# Minibinder variants against a DUF2249 domain-containing protein

The target is a DUF2249 domain-containing protein from Campylobacterota.

Target sequence: MSEFTKIDLDARALEHPKPLEQAIRALRELNDENYLYMLHRKNPIPFIDLASEQGFQTLSREDETGNWHILIAKNPSVTLEELLRV

Starting binder: RRVRFTIEPRELDGRRFYRATARVEGRPPVRIDFAFSSGETTRYRIEDENGELSEVARRATASPGATVTEADLEAMARIAELIALLALDR

In silico complex, binder last:
Amino acid sequence: MSEFTKIDLDARALEHPKPLEQAIRALRELNDENYLYMLHRKNPIPFIDLASEQGFQTLSREDETGNWHILIAKNPSVTLEELLRV
Amino acid sequence: RRVRFTIEPRELDGRRFYRATARVEGRPPVRIDFAFSSGETTRYRIEDENGELSEVARRATASPGATVTEADLEAMARIAELIALLALDR
């Protein structure tokens, strides 16, 4: 049974550039056993593009309140849709 | 191994921004464009070895006369270093 450790990052109260800085620090901590779950007030397309270019899986989804959920994983066996809490 | 940085003011289509260039020996440079303005989210792009640039920097809002603080420059340097280190992790 595969279990993956969640790295939680709630960036909704953070001002630029802290969301980007903390998100990139989290990417550097990703391995085959964890994933990033980020909450943001906006869809951080440039960050998602960066992560995708570095070979990570990405998923971004807006919830009903306008908050964005961004999931990133290094391990290709992670099914990000199943980890989404929207 | 240290990452060397330069940060320079730039202008494109009447919009001011700052370009950070992070250099690591033996690797292509990583270029990150920052646009700072009051209350605006900074946009960035990463130039790959083919010179491809996103449109993000062109749509960044920058007020004429906006002052980039020392804290803004330090943030740009930290983010550029992290991006360069991330590229090296590959």
């Amino acid at each position: 049974m595969s279990e993956f450790t969640k790295i939680d990052l709630d960036a909704r109260a953070l001002e630029h550039p802290k969301p980007l800085e903390q998100a990139i620090r989290a990417l550097r901590e990703l391995n085959d056993e964890n994933y990033l779950y980020m909450l943001h007030r906006k869809n951080p397309i440039p960050f998602i593009d960066l992560a995708s270019e570095q070979g990570f899986q990405t998923l971004s989804r807006e919830d009903e309140t306008g908050n964005w959920h961004i999931l990133i994983a290094k391990n290709p066996s992670v099914t990000l849709e199943e980890l989404l809490r929207v | 191994r240290r990452v060397r940085f330069t940060i320079e003011p730039r202008e494109l289509d009447g919009r001011r921004f700052y370009r950070a260039t992070a250099r690591v020996e033996g690797r292509p440079p990583v270029r990150i464009d920052f646009a700072f303005s009051s209350g605006e989210t900074t946009r960035y792009r990463i130039e790959d070895e083919n010179g491809e640039l996103s449109e993000v920097a062109r749509r960044a809002t920058a007020s004429p006369g906006a002052t980039v603080t020392e804290a803004d420059l330090e943030a740009m340097a930290r983010i550029a270093e992290l991006i360069a280190l991330l590229a090296l992790d590959r």

All structures and outcomes here come from computation, not from measurement.

## 1. Positions 44 and 78

The starting binder, the first baseline, takes two mutations: tyrosine 44 to lysine and arginine 78 to asparagine. Tyr44, on strand 4, rests against target Leu20 and Pro46 and hydrogen-bonds to the target backbone at Pro46 and Phe47. Arg78, on helix 2, forms a salt bridge with target Glu21.

The modelled interaction gets weaker, and no reliable binding arrangement emerges. A charge in a hydrophobic patch or the loss of the salt bridge could be responsible.

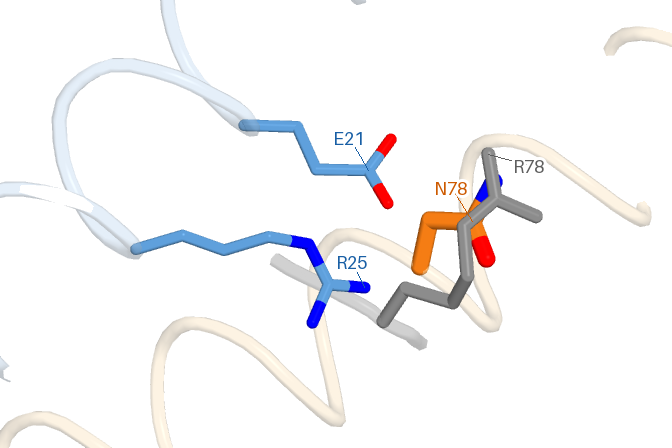
Arginine 78 to asparagine, overlaid on the baseline pose, with the old side chain gray, the new one orange and target Glu21 and Arg25 blue. These views use one predicted model apiece and draw its polar contacts as dashes; the text counts only contacts that most of the models share.

## 2. Position 75

This variant changes alanine 75 to serine, where helix 2 meets target Pro17. Predicted binding stays about the same, and the baseline keeps alanine. Ser75 also lies against the proline, suggesting that either small side chain fits. Elsewhere, binder Arg90 gains a hydrogen bond to the backbone of target Glu53.

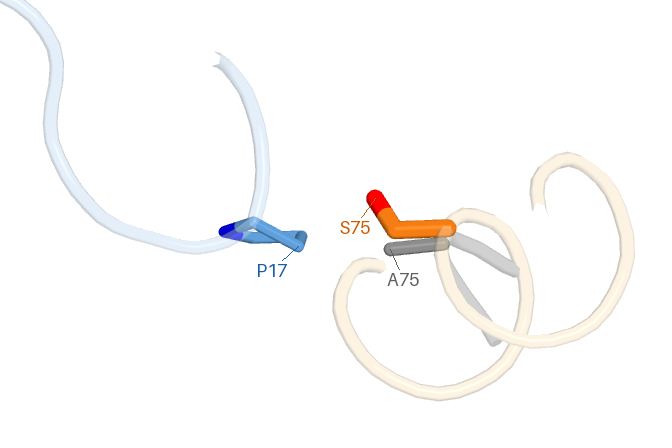
Alanine 75 to serine, beside target Pro17.

## 3. Positions 79 and 90

The mutations are isoleucine 79 to phenylalanine and arginine 90 to tryptophan. Ile79, on helix 2, contacts target Pro17, Leu20 and Glu21. Arg90, at the binder's end, leans on target Gln54 and hydrogen-bonds to its backbone.

Together they weaken the modelled interaction, leaving the binder's placement uncertain. Phenylalanine may be too bulky here, but its effect cannot be separated from the tryptophan's.

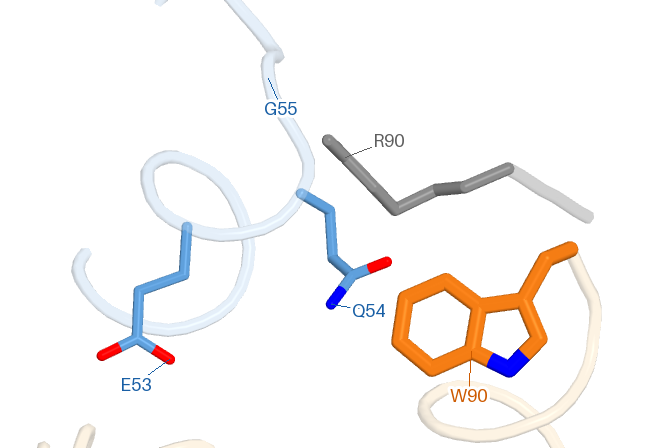
Arginine 90 to tryptophan, overlaid on the baseline pose near target Glu53, Gln54 and Gly55.

## 4. Position 42

On strand 4, threonine 42 to methionine replaces a residue that hydrogen-bonds to target His16. The modelled interaction is essentially unchanged, so threonine stays. Met42 lies against the histidine, and this packing may offset the lost bond. Binder Arg78 also no longer sits near the like charge of target Arg25.

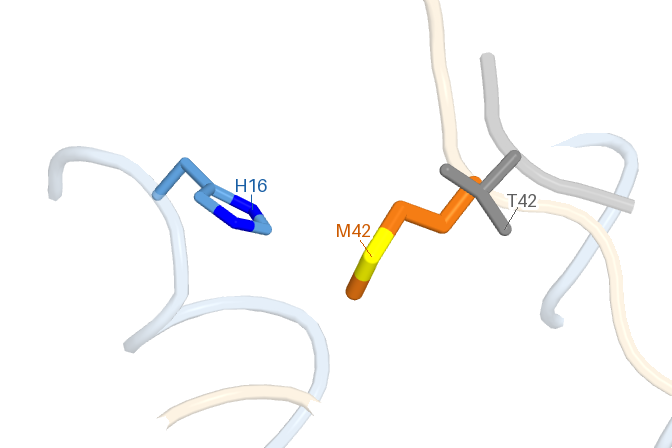
Threonine 42 to methionine beside target His16, with the old binder overlaid on the new pose.

## 5. Positions 36, 87 and 90

This variant combines phenylalanine 36 to asparagine, alanine 87 to serine and arginine 90 to asparagine. Phe36, on strand 3, contacts target His16. Ala87, on helix 2, grazes target Gln54, the partner of binder Arg90.

The result is a weaker modelled interaction with no dependable pose. Losing the aromatic contact is one possible cause, though any of the mutations could contribute.

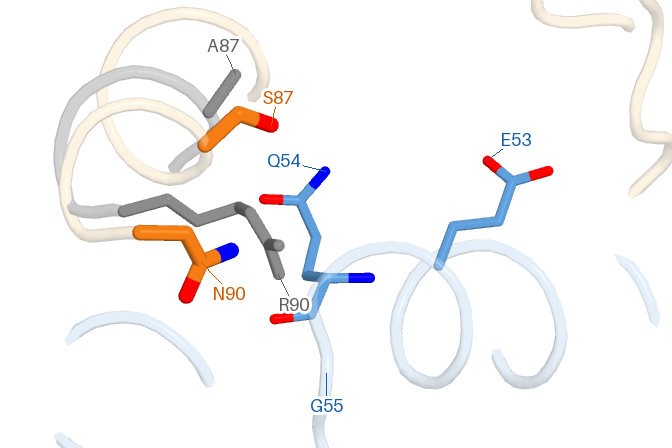
Arginine 90 to asparagine and alanine 87 to serine, overlaid on the baseline pose near target Glu53, Gln54 and Gly55.

## 6. Positions 42, 79 and 90

Threonine 42 to leucine comes with isoleucine 79 to histidine and arginine 90 to glutamine. On the target, the threonine bonds to His16, the isoleucine covers Pro17, Leu20 and Glu21, and the arginine reaches Gln54.

Predicted binding weakens, and the new contacts cannot be assigned. Polar histidine may suit the largely nonpolar site poorly, but it is not tested alone.

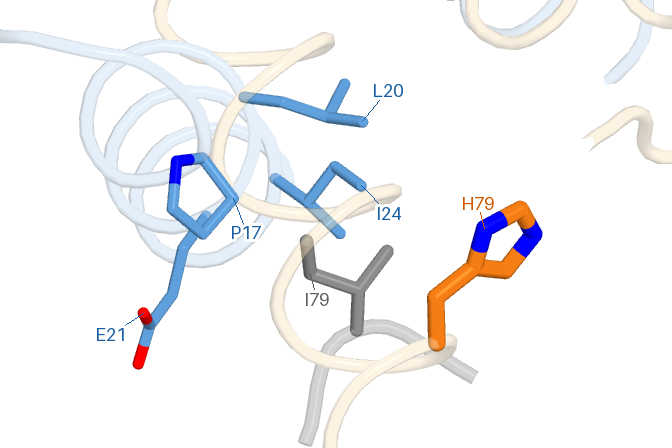
Isoleucine 79 to histidine, overlaid on the baseline pose among target Pro17, Leu20, Glu21 and Ile24.

## 7. Positions 42 and 56

Here threonine 42 to serine accompanies valine 56 to leucine. Thr42 bonds to target His16, while Val56, on helix 1, just brushes target Pro46.

The modelled interaction gets weaker, with no settled placement. Serine keeps a hydroxyl, so the contacts offer no clear explanation; the binder's own strand or packing may be disturbed.

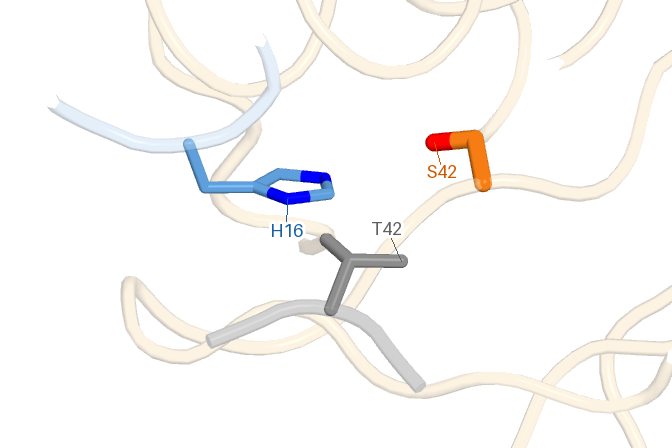
Threonine 42 to serine, overlaid on the baseline pose beside target His16.

## 8. Position 85

Leucine 85 to aspartate alters a helix 2 residue that lies against target Arg28. The modelled interaction weakens, and the complex becomes uncertain. Although aspartate could in principle pair with arginine, it offers little nonpolar surface and is less favorable in a helix, which probably matters more. The starting binder remains the baseline.

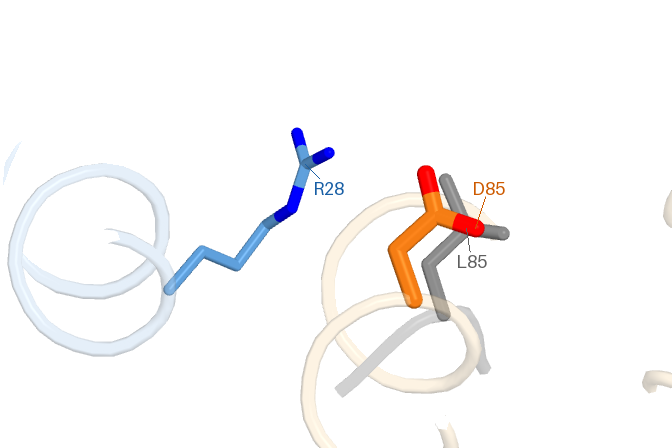
Leucine 85 to aspartate, beside target Arg28.

## 9. Position 43

The mutation is arginine 43 to phenylalanine, at a strand 4 position with no consistent target contact. The modelled interaction gets stronger, and this variant becomes the baseline.

Phe43 makes no consistent contact either, and binder Arg90 loses its hydrogen bond to target Gln54. The contacts do not explain the gain, which may be an indirect effect on the strand.

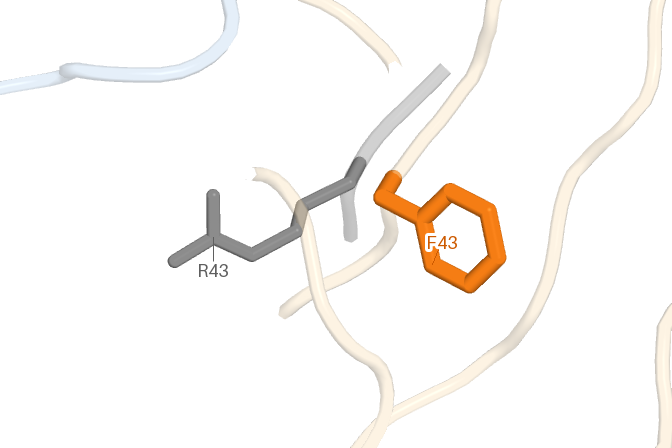
Arginine 43 to phenylalanine, with the old binder overlaid on the new pose and no target residue close enough to draw.

## 10. Positions 41 and 44

Strand 4 takes threonine 41 to isoleucine and tyrosine 44 to phenylalanine. In the baseline, Thr41 has no regular partner and Tyr44 rests on target Pro46.

The modelled interaction becomes much stronger, and both mutations are carried forward. Ile41 lightly touches target His16 and Leu20, Phe44 has no lasting contact, and binder Ile79 leaves target Pro17. It is binder Phe43 that now covers target Leu20, Pro46 and Leu50. The strand seems to have repositioned, and neither mutation can be credited alone.

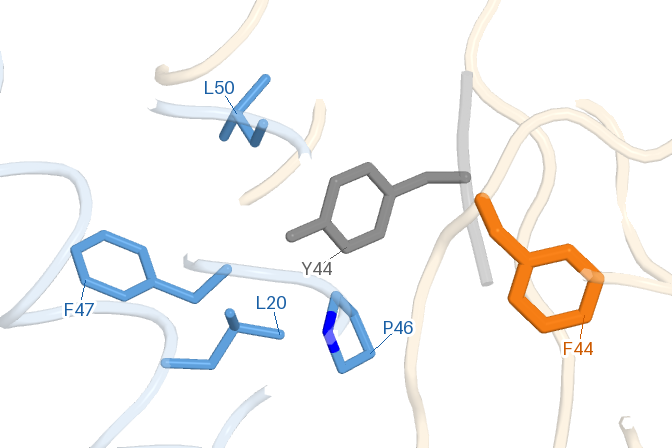
Tyrosine 44 to phenylalanine, with target Leu20, Pro46, Phe47 and Leu50.

## 11. Positions 41 and 42

This variant pairs isoleucine 41 to threonine with threonine 42 to tyrosine. Ile41 skims target His16 and Leu20, and Thr42 now grazes target Pro46.

Predicted binding is weaker, so neither is kept. Thr41 retains the light contacts, Tyr42 finds no stable partner, and binder Ile79 regains target Pro17. These small differences leave the cause unclear.

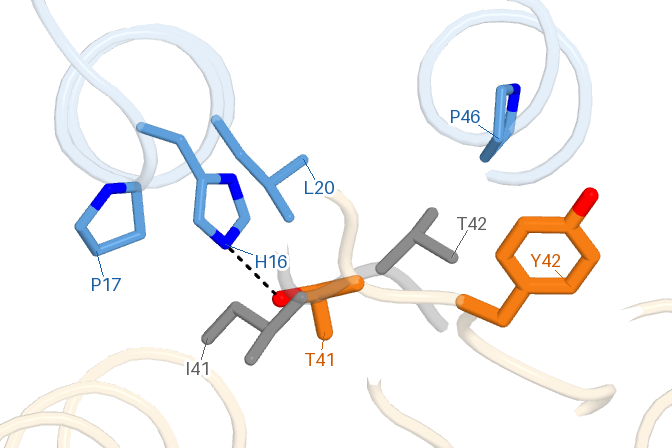
Isoleucine 41 to threonine and threonine 42 to tyrosine, with target His16, Pro17, Leu20 and Pro46.

## 12. Positions 43, 73 and 90

The mutations are phenylalanine 43 to glutamate, leucine 73 to valine and arginine 90 to glutamine. Phe43 covers target Leu20, Pro46 and Leu50. Binder Leu73, on helix 2, has no consistent target contact, and Arg90 leans on target Gln54.

The modelled interaction strengthens, and all three enter the baseline. Glu43 only grazes target Pro46, Val73 still lacks a partner, and Gln90 brushes target Gln54 and Phe56. Binder Phe44 takes over the hydrophobic patch. Glutamate may favor a strand position that presents Phe44 to the target, although no variant isolates this effect.

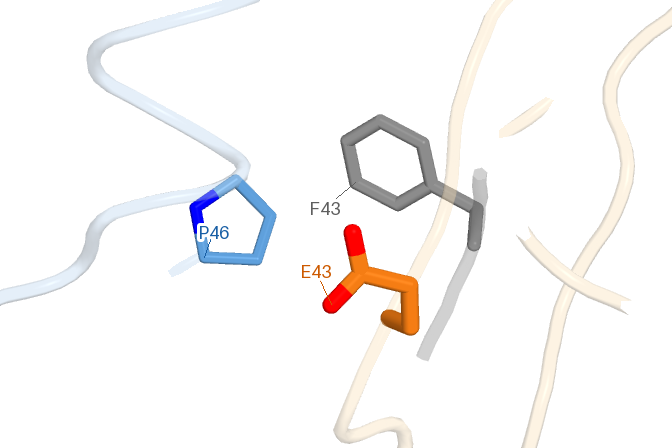
Phenylalanine 43 to glutamate near target Pro46, with the old binder overlaid on the new pose.

## 13. Position 39

Glycine 39 to threonine adds a side chain to a loop residue in slight contact with target His16. This weakens the modelled interaction, and glycine stays. Thr39 touches the histidine just as lightly, so the cost may lie in the loop, where glycine allows backbone angles that threonine resists.

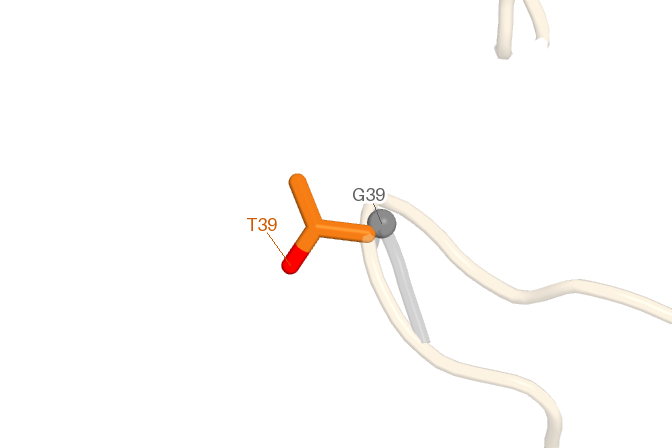
Glycine 39 to threonine, with no target residue close enough to draw.

## 14. Position 46

Isoleucine 46 to threonine changes a strand 4 residue seated against target Leu50. The modelled interaction gets much weaker, and the binder cannot be placed reliably. Both side chains are beta-branched and suit strands, so the likely problem is a smaller, more polar group at a hydrophobic contact.

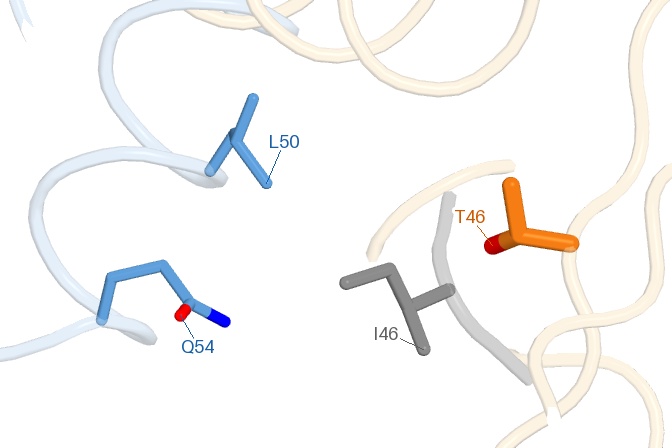
Isoleucine 46 to threonine, overlaid on the baseline pose near target Leu50 and Gln54.

## 15. Position 44

Phenylalanine 44 to tyrosine restores a hydroxyl to the ring covering target Leu20, Pro46 and Leu50. Predicted binding weakens sharply, with no trustworthy pose.

Tyrosine hydrogen-bonds to the target backbone in the starting binder, so the preference appears to depend on context. In the present arrangement, the hydroxyl may lack room or a partner.

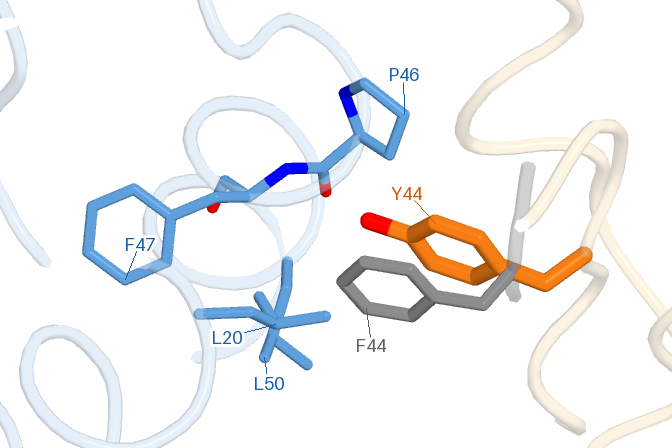
Phenylalanine 44 to tyrosine, overlaid on the baseline pose among target Leu20, Pro46, Phe47 and Leu50.

## 16. Positions 79 and 90

Isoleucine 79 to asparagine is combined with glutamine 90 to leucine. Ile79 sits against target Leu20 and Glu21, while Gln90 skims target Gln54 and Phe56.

A far weaker modelled interaction follows, without a well-defined complex. Lost hydrophobic packing at 79 is a plausible cause. Every variant replacing Ile79 fares worse, though each also changes position 90.

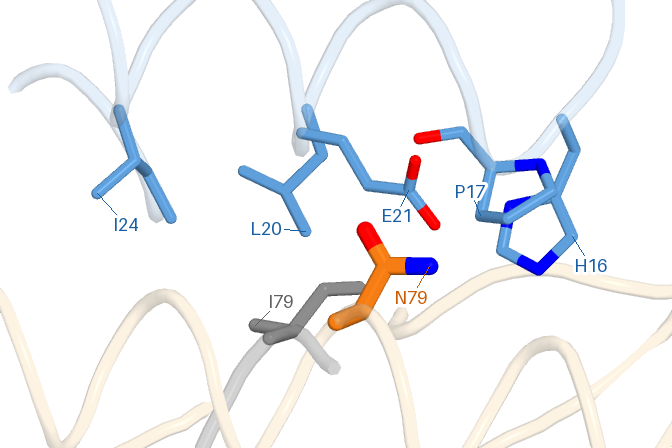
Isoleucine 79 to asparagine, overlaid on the baseline pose with target His16, Pro17, Leu20, Glu21 and Ile24.

## 17. Positions 43 and 78

This variant carries glutamate 43 to leucine and arginine 78 to lysine. Glu43 grazes target Pro46, and Arg78 both lies against target Glu21 and forms a salt bridge with it.

The modelled interaction is much weaker, and its geometry is unresolved. Lysine keeps the charge but may not match arginine's reach, or leucine may alter how the strand sits. The two effects cannot be separated.

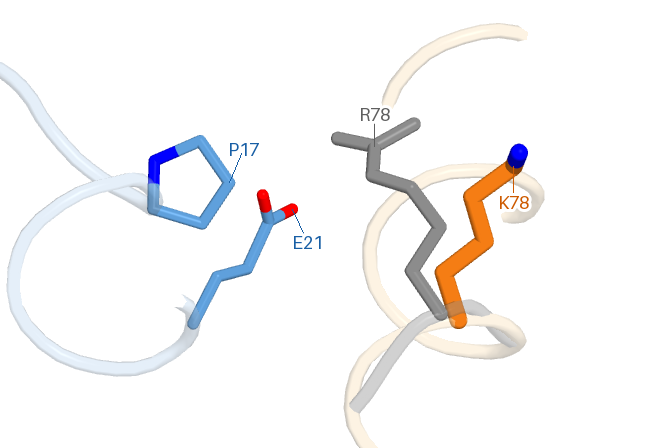
Arginine 78 to lysine, overlaid on the baseline pose near target Pro17 and Glu21.

## 18. Positions 44 and 46

The mutations are phenylalanine 44 to valine and isoleucine 46 to methionine. Both old residues contact target Leu50, and the phenylalanine also covers target Leu20 and Pro46.

They greatly weaken the modelled interaction. Val44 only brushes target Pro46 and Leu50, and Met46 just reaches target Gln54. Binder Ile41 loses its backbone hydrogen bond to target His16, and binder Leu86 leaves target Leu50. Both replacements are hydrophobic, which suggests that size and shape matter too.

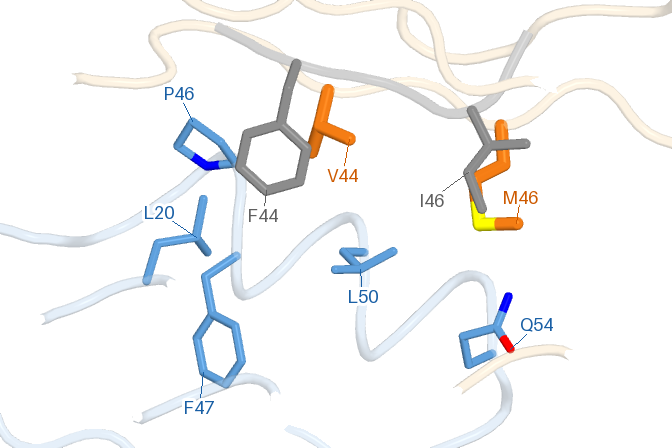
Phenylalanine 44 to valine and isoleucine 46 to methionine, with target Leu20, Pro46, Phe47, Leu50 and Gln54.

## What the predictions favor

The best design is variant 12, whose modelled interaction is much stronger than the starting binder's. It differs by carrying Ile41, Glu43, Phe44, Val73 and Gln90.

Final binder: RRVRFTIEPRELDGRRFYRATARVEGRPPVRIDFAFSSGEITEFRIEDENGELSEVARRATASPGATVTEADVEAMARIAELIALLALDQ

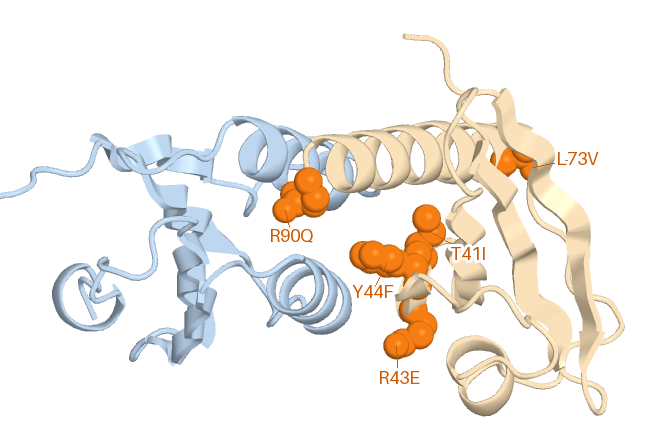
The final complex, with the target pale blue, the binder pale orange and side chains that differ from the start as orange spheres.

The predictions favor close hydrophobic cover of target Leu20, Pro46 and Leu50, supplied by a phenylalanine at binder position 44 and an isoleucine at 46. Single mutations support both. Along helix 2, the favored design has a small residue at 75 against target Pro17, followed by aliphatic Ile79, Leu82, Ile83, Leu85 and Leu86 along the target helix from Leu20 to Arg28.

Salt bridges border this core: binder Glu40, Arg45, Arg78 and Asp89 pair with target Lys42, Glu53, Glu21 and Arg28, respectively. Binder Ile41 adds packing and a backbone hydrogen bond at target His16. None of these is tested by a mutation on its own.

The predictions disfavor a small polar residue at binder position 46, aspartate at 85, threonine in place of Gly39 and, in the final arrangement, tyrosine at 44. Less certainly, because the evidence comes from combined mutations, they also disfavor shrinking Phe44 or putting a polar or aromatic side chain at 79.